The target is a dirigent protein from the plant subfamily Nepetoideae, possibly just one domain of it. Its site consists mainly of strands and their adjoining loops, mixing charged, polar and hydrophobic side chains.

Target sequence: MARKLMLFHMLMALSMLTARLEARGKFPIVHFIDAMSRPIDLHIRSGGLSSSAQLQPGQDYGMRLKVDDVHSVMSVCGSTFASFNAYEPARDKGYAAVFWRGSYKGFYMSHNKVHWNLVARWEYE

The binder is a nanobody, numbered sequentially rather than by an antibody scheme. Its starting sequence: QVQLQESGGGLVQAGGSLRLSCTASGRTFGIFAMGWFRQAPGKDREFVAAIRWRSGSTDNAGSVKGRFTISRDNAKNTVYLQMNSLKPEDTAVYYCAASFFRSVTDEEWYDYWGQGTQVTVSS

The two are predicted to dock like this:
Amino acid sequence: MARKLMLFHMLMALSMLTARLEARGKFPIVHFIDAMSRPIDLHIRSGGLSSSAQLQPGQDYGMRLKVDDVHSVMSVCGSTFASFNAYEPARDKGYAAVFWRGSYKGFYMSHNKVHWNLVARWEYE
Amino acid sequence: QVQLQESGGGLVQAGGSLRLSCTASGRTFGIFAMGWFRQAPGKDREFVAAIRWRSGSTDNAGSVKGRFTISRDNAKNTVYLQMNSLKPEDTAVYYCAASFFRSVTDEEWYDYWGQGTQVTVSS
């Protein structure tokens, strides 16, 4: 009786730990979609760490976040640039994904790929 | 992946001039700004000057305004720091840096750095 009850409690504790680890591994994915007919460069920075990617027309690049912090982006297309926060805890926490679509006007954002808001326009310096 | 190579450092008398150069190579497309920072012995690294790659607009630290001029040659992927009226307090290792982001005076936003070139101003 006591040994079976202890094993049950250990299995329940392990199951709860596993669920916590799975929740930690489910930071949102930020998607960058090149909806233009030319490549888009992305430079992304959060917490002092930077990365880069170049998107080809039609490409959907997914980046799983490692930290729940602001992710700043500078994007370059031809001679223009766009700057935006690809992830903001206050705006985006609680969603499974944040989608960014690079189009001729600039970058549109959505949490569901249905409602799109223009957030950042292409600019010259 | 950007590589930066400085040149032009050396020993110079107070009141003299030096011109530093920094050439960028590698994936230089999209660089927003290039800048110069310096670190004197026992001090934190500090901002000196920056130039925005496309517009050519510049920022200078107050301590060097009127004496140092940053410029660029886009065809050569090179920035220059003309240092005039040099003072012993300008003695430092000078670092070239490149940023892909809008904040050009804060070293935190510069991801690519040269090895540094020593400038020594004798009294």
């Amino acid at each position: 009786m006591a040994r079976k009850l202890m094993l049950f409690h250990m299995l329940m504790a392990l199951s709860m730990l596993t669920a916590r680890l799975e929740a930690r591994g489910k930071f949102p994915i930020v998607h960058f979609i090149d909806a233009m007919s030319r490549p888009i460069d992305l430079h992304i920075r959060s917490g002092g760490l930077s990365s880069s990617a170049q998107l080809q027309p039609g490409q959907d690049y997914g980046m799983r976040l490692k930290v729940d912090d602001v992710h700043s982006v500078m994007s370059v297309c031809g001679s223009t640039f766009a700057s935006f926060n690809a992830y903001e805890p206050a705006r985006d926490k609680g969603y499974a994904a944040v989608f960014w679509r690079g189009s001729y006007k600039g970058f549109y954002m959505s949490h569901n790929k249905v409602h799109w808001n223009l957030v950042a326009r292409w600019e010259y310096e | 992946q950007v590589q930066l190579q400085e040149s032009g450092g050396g020993l110079v008398q107070a009141g003299g001039s030096l011109r530093l150069s920094c050439t960028a190579s590698g994936r230089t497309f999209g660089i927003f700004a290039m800048g110069w920072f310096r670190q004197a012995p026992g001090k934190d690294r500090e901002f000196v000057a920056a130039i925005r790659w496309r517009s050519g607009s510049t920022d200078n630290a107050g301590s060097v305004k009127g004496r140092f001029t940053i410029s660029r040659d886009n065809a050569k992927n090179t920035v220059y720091l003309q240092m005039n009226s040099l003072k012993p307090e300008d003695t430092a290792v000078y670092y070239c840096a490149a940023s892909f982001f809008r904040s050009v005076t804060d070293e935190e936003w510069y991801d690519y750095w040269g090895q540094g070139t020593q400038v020594t101003v004798s009294s």

All structures and outcomes here are computed predictions, plausible but untested by experiment. Each candidate mutates the reference, meaning the best binder so far.

## Candidate 1: Phe100Ile and Asp111Glu

In the binder's CDR3, Phe100 rests against the target's His43, while Asp111 forms a salt bridge with the target's Arg45 and a hydrogen bond with its Ser50. Following Phe100Ile and Asp111Glu, the binder is predicted to bind far more weakly. No reliable pose emerges. Losing the ring or lengthening the acid could be responsible.

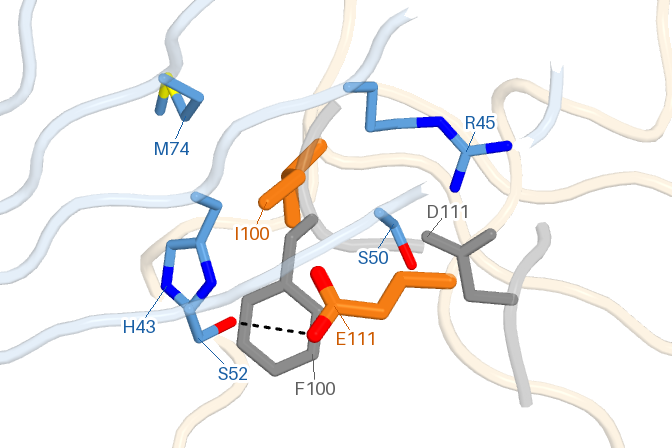
Phe100Ile and Asp111Glu near the target's His43, Arg45 and Ser50, with old side chains gray, new ones orange and target residues blue. Dashes in these pictures mark polar contacts in a single prediction; some don't hold up in repeat predictions, and the text doesn't count them.

## Candidate 2: Arg54Phe and Asp111Ser

Arg54, in CDR2, only grazes the target's Val76, Gly78, Ser79 and Glu125; Asp111 holds its Arg45 and Ser50. Predicted affinity following Arg54Phe and Asp111Ser turns out about the same, so the reference stays. Phe54 meets the target's Phe81 as the binder's Arg102 leaves it. Ser111 keeps only the hydrogen bond, suggesting that the salt bridge is dispensable or compensated.

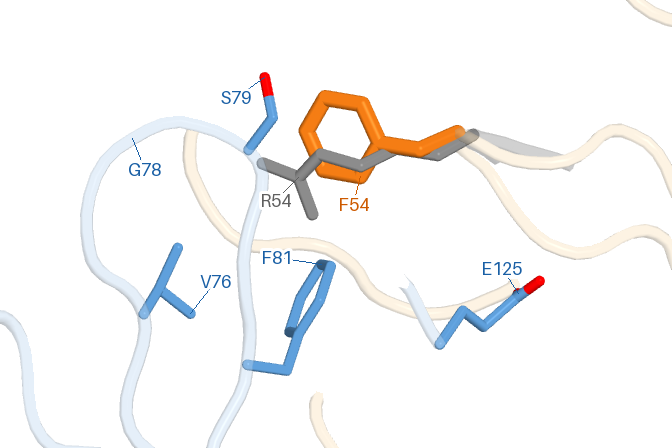
Arg54Phe near the target's Ser79, Phe81 and Glu125.

## Candidate 3: Trp53Asp and Phe101Asn

CDR2's Trp53 has no consistent target contact, whereas CDR3's Phe101 lies against the target's His43, Ile44, Arg45 and Met74. Modelled binding by the Trp53Asp, Phe101Asn variant falls far behind the reference, with no dependable pose. A small amide probably cannot replace that central ring, though Trp53 may also support the loops.

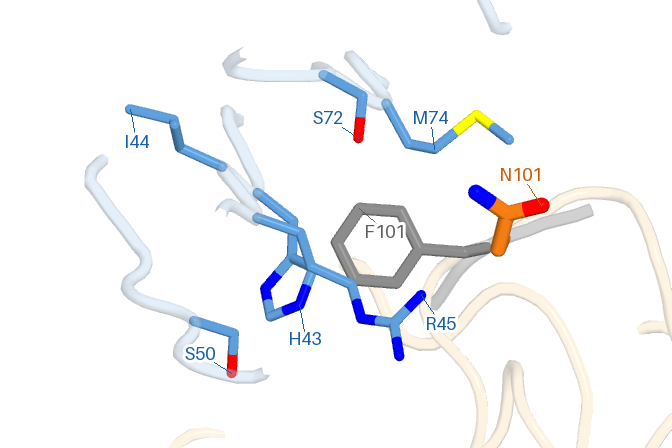
Phe101Asn near the target's His43, Ile44, Arg45 and Met74.

## Candidate 4: Phe100Tyr and Arg102Asp

Phe100 touches the target's His43. Arg102, also in CDR3, lies along the target's Met74 and Phe81 and pairs with its Glu123. Following Phe100Tyr and Arg102Asp, the binder is expected to bind much more weakly. Its placement becomes uncertain. An acid facing Glu123 could turn attraction into repulsion, although neither mutation is tested alone.

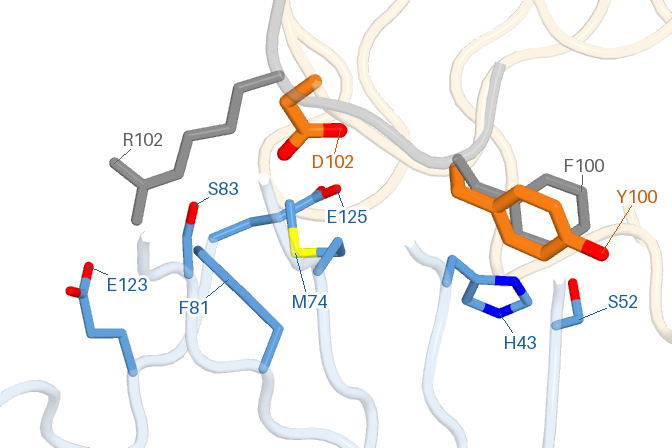
Phe100Tyr and Arg102Asp, overlaid on the earlier pose, near the target's His43, Met74 and Glu123.

## Candidate 5: Phe29His and Glu108Tyr

CDR1's Phe29 leans on the target's Asp41, and CDR3's Glu108 hydrogen-bonds through its backbone to the target's Arg45. Computed affinity following Phe29His and Glu108Tyr turns out higher, making this the new reference.

Tyr108 keeps the backbone bond, lies against the target's Arg45 and Gly48, and hydrogen-bonds to the Gly48 backbone. His29 only brushes Asp41, and the binder's Arg54 replaces Arg102 against the target's Phe81. A ring suits the exposed backbone of a glycine loop, so tyrosine is the likelier contributor, though this is not isolated.

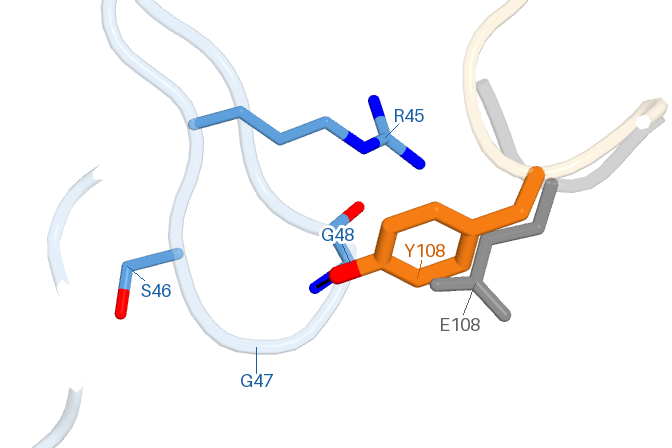
Glu108Tyr near the target's Arg45, Gly47 and Gly48.

## Candidate 6: Tyr108Phe and Asp111Val

Tyr108 engages the target's Arg45 and Gly48, and Asp111 its Arg45 and Ser50. Predicted binding by the Tyr108Phe, Asp111Val variant trails the reference badly, without a trustworthy pose. Both mutations remove side-chain oxygens, so lost hydrogen bonding is a plausible cause.

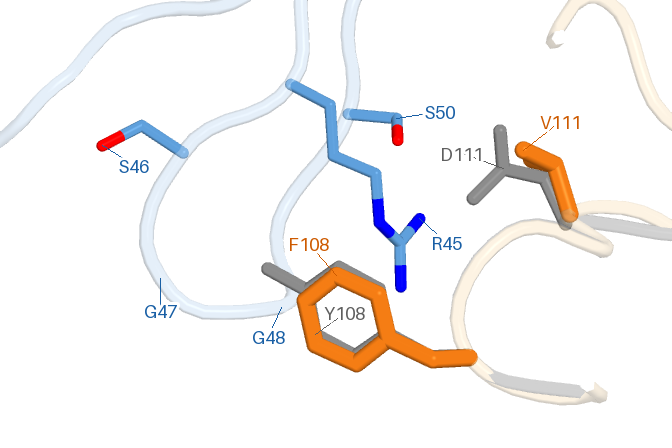
Tyr108Phe and Asp111Val, overlaid on the earlier pose, near the target's Arg45, Gly48 and Ser50.

## Candidate 7: Trp109Gln

CDR3's Trp109 covers the target's Arg45 and Ser72. Following Trp109Gln, the binder is predicted to bind more weakly. Gln109 hydrogen-bonds to Arg45, and the binder's Gln1 and His29 gain contacts. However, Tyr108 loses its hold on the target's Arg45, and the binder's Phe32 leaves Met74. The bulky indole may help seat the surrounding loops.

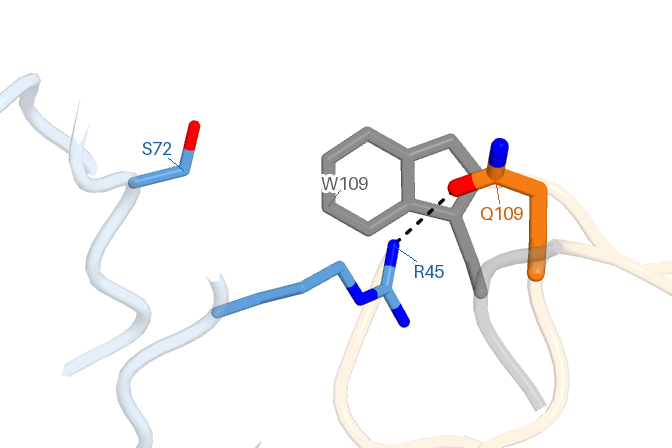
Trp109Gln near the target's Arg45 and Ser72.

## Candidate 8: Arg102Lys

Arg102 now touches the target's Met74 and pairs with its Glu123. Expected affinity following Arg102Lys turns out essentially unchanged, and the reference stays. Lys102 stretches along the target's Met74, Phe81 and Ser83 without the salt bridge, while the binder's Arg54 leaves Phe81. The gains and losses may cancel.

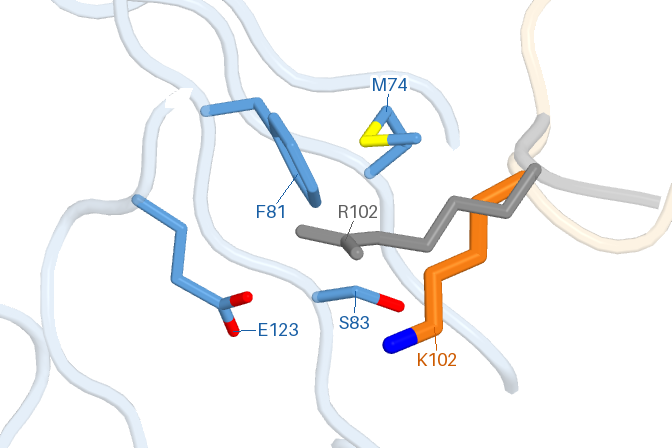
Arg102Lys near the target's Met74, Phe81, Ser83 and Glu123.

## Candidate 9: Ser55Trp and Arg102Glu

CDR2's Ser55 hydrogen-bonds to the target's Glu125, and Arg102 contacts its Met74 and Glu123. Computed binding by the Ser55Trp, Arg102Glu variant lies far below the reference. No convincing pose remains. Again an acid replaces the positive charge beside Glu123, though tryptophan could also crowd Glu125.

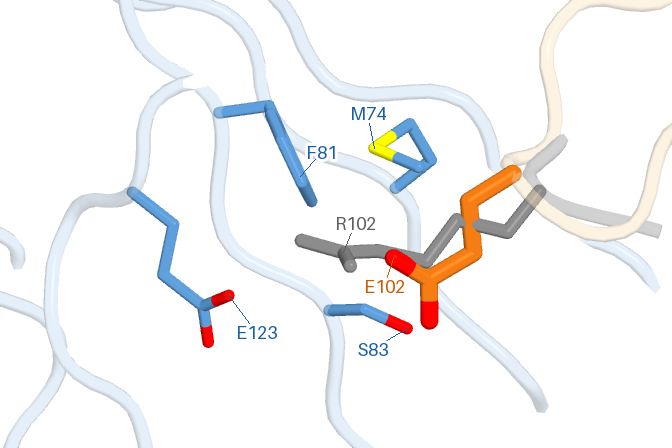
Arg102Glu near the target's Met74, Phe81 and Glu123.

## Candidate 10: His29Ala and Tyr108Asp

His29 skims the target's Asp41, while Tyr108 lies against its Arg45 and Gly48. Following His29Ala and Tyr108Asp, the modelled binder binds more weakly. Ala29 has no lasting contact, and Asp108 keeps only the backbone bond to Arg45. Together with candidate 5, this suggests that tyrosine suits the spot better than an acid, although position 29 changes both times.

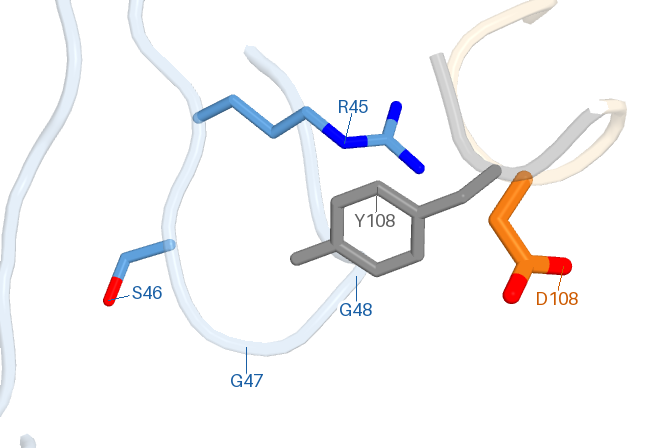
Tyr108Asp near the target's Arg45, Gly47 and Gly48.

## Candidate 11: Arg27Gly and Gly30Tyr

Neither Arg27 nor Gly30, both in CDR1, consistently touches the target. Predicted affinity following Arg27Gly and Gly30Tyr turns out about level, so neither is kept. Gly27 stays out of contact, while Tyr30 reaches the target's Asp41 and His43. Simply covering these polar residues may earn little.

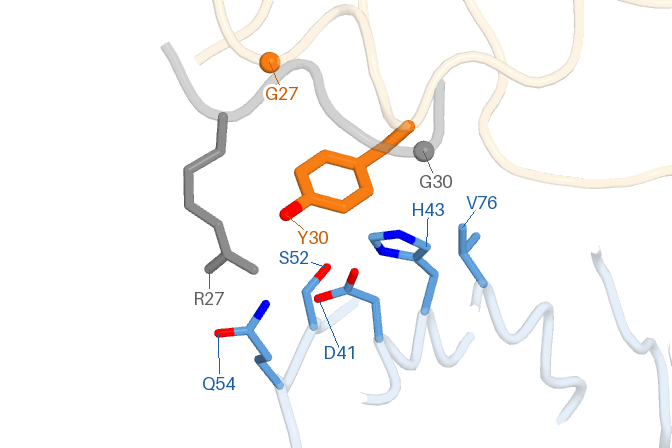
Arg27Gly and Gly30Tyr, shown with the target's Asp41, His43 and Val76.

## Candidate 12: Arg102Lys and Glu107Thr

Arg102 contacts the target's Met74 and Glu123; CDR3's Glu107 has no stable partner on the target. Modelled binding by the Arg102Lys, Glu107Thr variant surpasses the reference, and both mutations carry forward.

Lys102 repeats the contact changes of candidate 8, and Thr107 stays off the target. Since lysine alone was neutral, Glu107Thr appears to make the difference, by itself or with lysine. The contacts do not explain why.

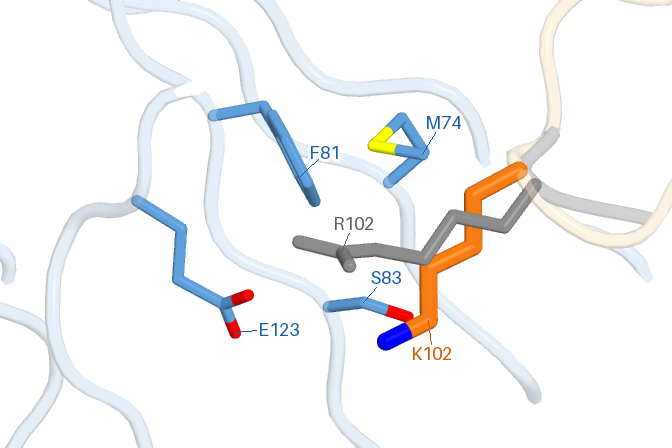
Arg102Lys beside the target's Met74, Phe81, Ser83 and Glu123.

## Candidate 13: Phe101Trp

Phe101 sits among the target's His43, Ile44, Arg45 and Met74. Following Phe101Trp, the binder is expected to bind more weakly. Trp101 additionally reaches the target's Ser72 and Val73, but the binder's Trp109 loses Ser72 and Lys102 loses Ser83. The larger ring seems to displace its neighbours.

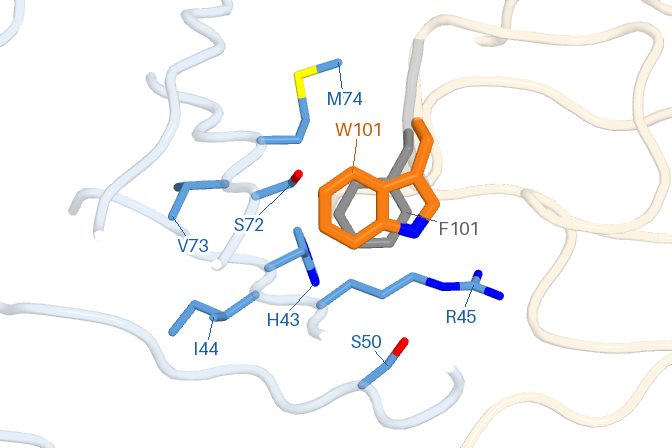
Phe101Trp near the target's His43, Arg45, Ser72, Val73 and Met74.

## Candidate 14: Gly30Asn

Gly30 makes only glancing contact with the target's His43. Computed affinity following Gly30Asn turns out higher, and this becomes the reference.

Asn30 hydrogen-bonds to the target's Asp41 and His43 and nestles against His43 and Val76, while the binder's Ser55 loses a hydrogen bond to Glu125. An amide can both donate and accept hydrogen bonds, probably matching this polar patch better than the earlier tyrosine.

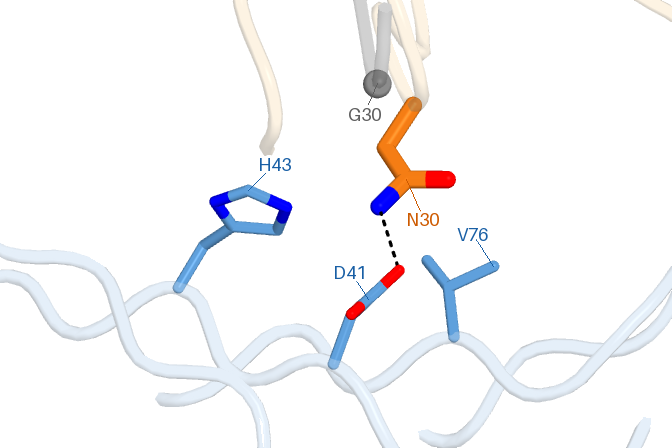
Gly30Asn near the target's Asp41, His43 and Val76.

## Candidate 15: His29Asp and Phe32Lys

His29 grazes the target's Asp41, and CDR1's Phe32 rests on its Met74, Phe81 and Glu125. Predicted binding by the His29Asp, Phe32Lys variant falls far short of the reference, with no credible pose. Lysine brings charge to a largely hydrophobic patch, and Asp29 could repel Asp41; either might be responsible.

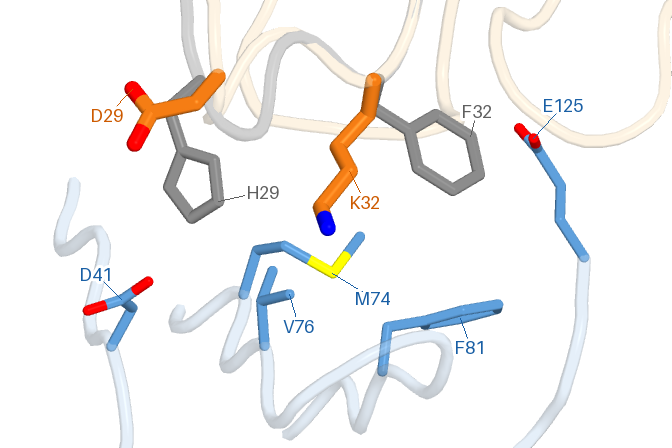
His29Asp and Phe32Lys, overlaid on the earlier pose, near the target's Asp41, Met74 and Phe81.

## Candidate 16: Ser55Gly and Phe101Ser

Ser55 touches the target's Glu125 and bonds to it through the backbone; Phe101 spans its His43, Ile44, Arg45 and Met74. Following Ser55Gly and Phe101Ser, the binder is predicted to bind far more weakly. The pose is unresolved, as in candidate 3. Both replace Phe101 with something small and polar, probably leaving a gap, though glycine could also loosen CDR2.

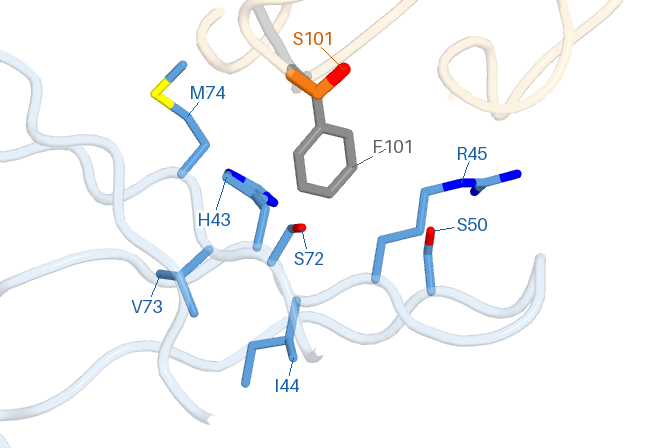
Phe101Ser, overlaid on the earlier pose, near the target's His43, Arg45 and Met74.

## Candidate 17: Phe100Tyr and Asp111Thr

Phe100 contacts the target's His43, and Asp111 bonds with its Arg45 and Ser50. Modelled affinity following Phe100Tyr and Asp111Thr turns out higher, and both are kept.

Tyr100 stays on His43, and Thr111 retains the Ser50 hydrogen bond without the salt bridge. The binder's Phe101 gains the target's Val73, while Lys102 loses Ser83. These shifts do not clearly explain the gain, but the tolerated tyrosine points to Arg102Asp as candidate 4's likely problem.

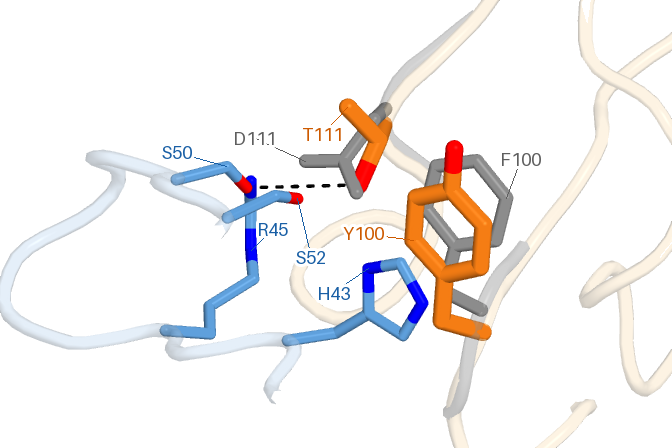
Phe100Tyr and Asp111Thr near the target's His43, Arg45 and Ser50.

## What the target wants

Candidate 17 is the best design overall, with a confidently modelled interface and predicted binding far stronger than at the start. It carries Phe29His, Gly30Asn, Phe100Tyr, Arg102Lys, Glu107Thr, Glu108Tyr and Asp111Thr.

Final sequence: QVQLQESGGGLVQAGGSLRLSCTASGRTHNIFAMGWFRQAPGKDREFVAAIRWRSGSTDNAGSVKGRFTISRDNAKNTVYLQMNSLKPEDTAVYYCAASYFKSVTDTYWYTYWGQGTQVTVSS

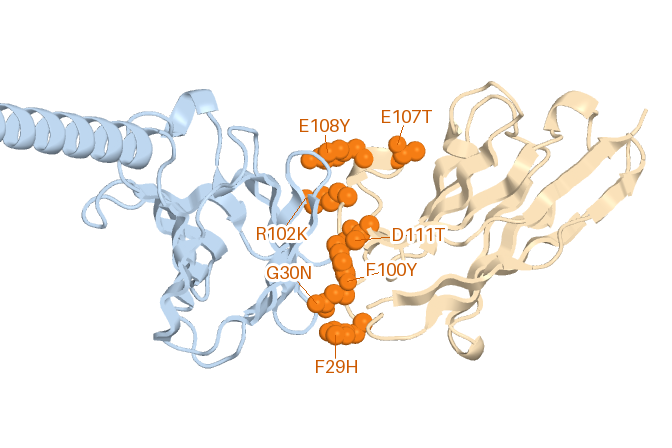
The final complex, with the target pale blue, the binder pale orange and side chains that differ from the start as orange spheres.

The predictions favor an aromatic core on the binder: Phe101 across the target's His43 to Arg45 and Met74, Phe32 on Met74 and Phe81, a ring at 100 against His43, Tyr108 along Arg45 and the glycine loop, and Trp109 at Ser72.

Around that core, they favor matched polar groups. Binder position 30 suits an amide facing the target's Asp41 and His43, Ser55 bonds to Glu125, and 111 suits a short hydrogen-bonding side chain at Ser50, with no charge required. Position 102 suits a long, positive side chain; in the final model, lysine does pair with the target's Glu123. Threonine is preferred to glutamate at 107, for unclear reasons.

They argue against tryptophan at 101 and glutamine at 109. Less certainly, because the mutations came in pairs, they also discourage acids at 102 and 108, small polar residues at 101, lysine at 32, and removing the hydrogen-bonding groups at 108 and 111 together.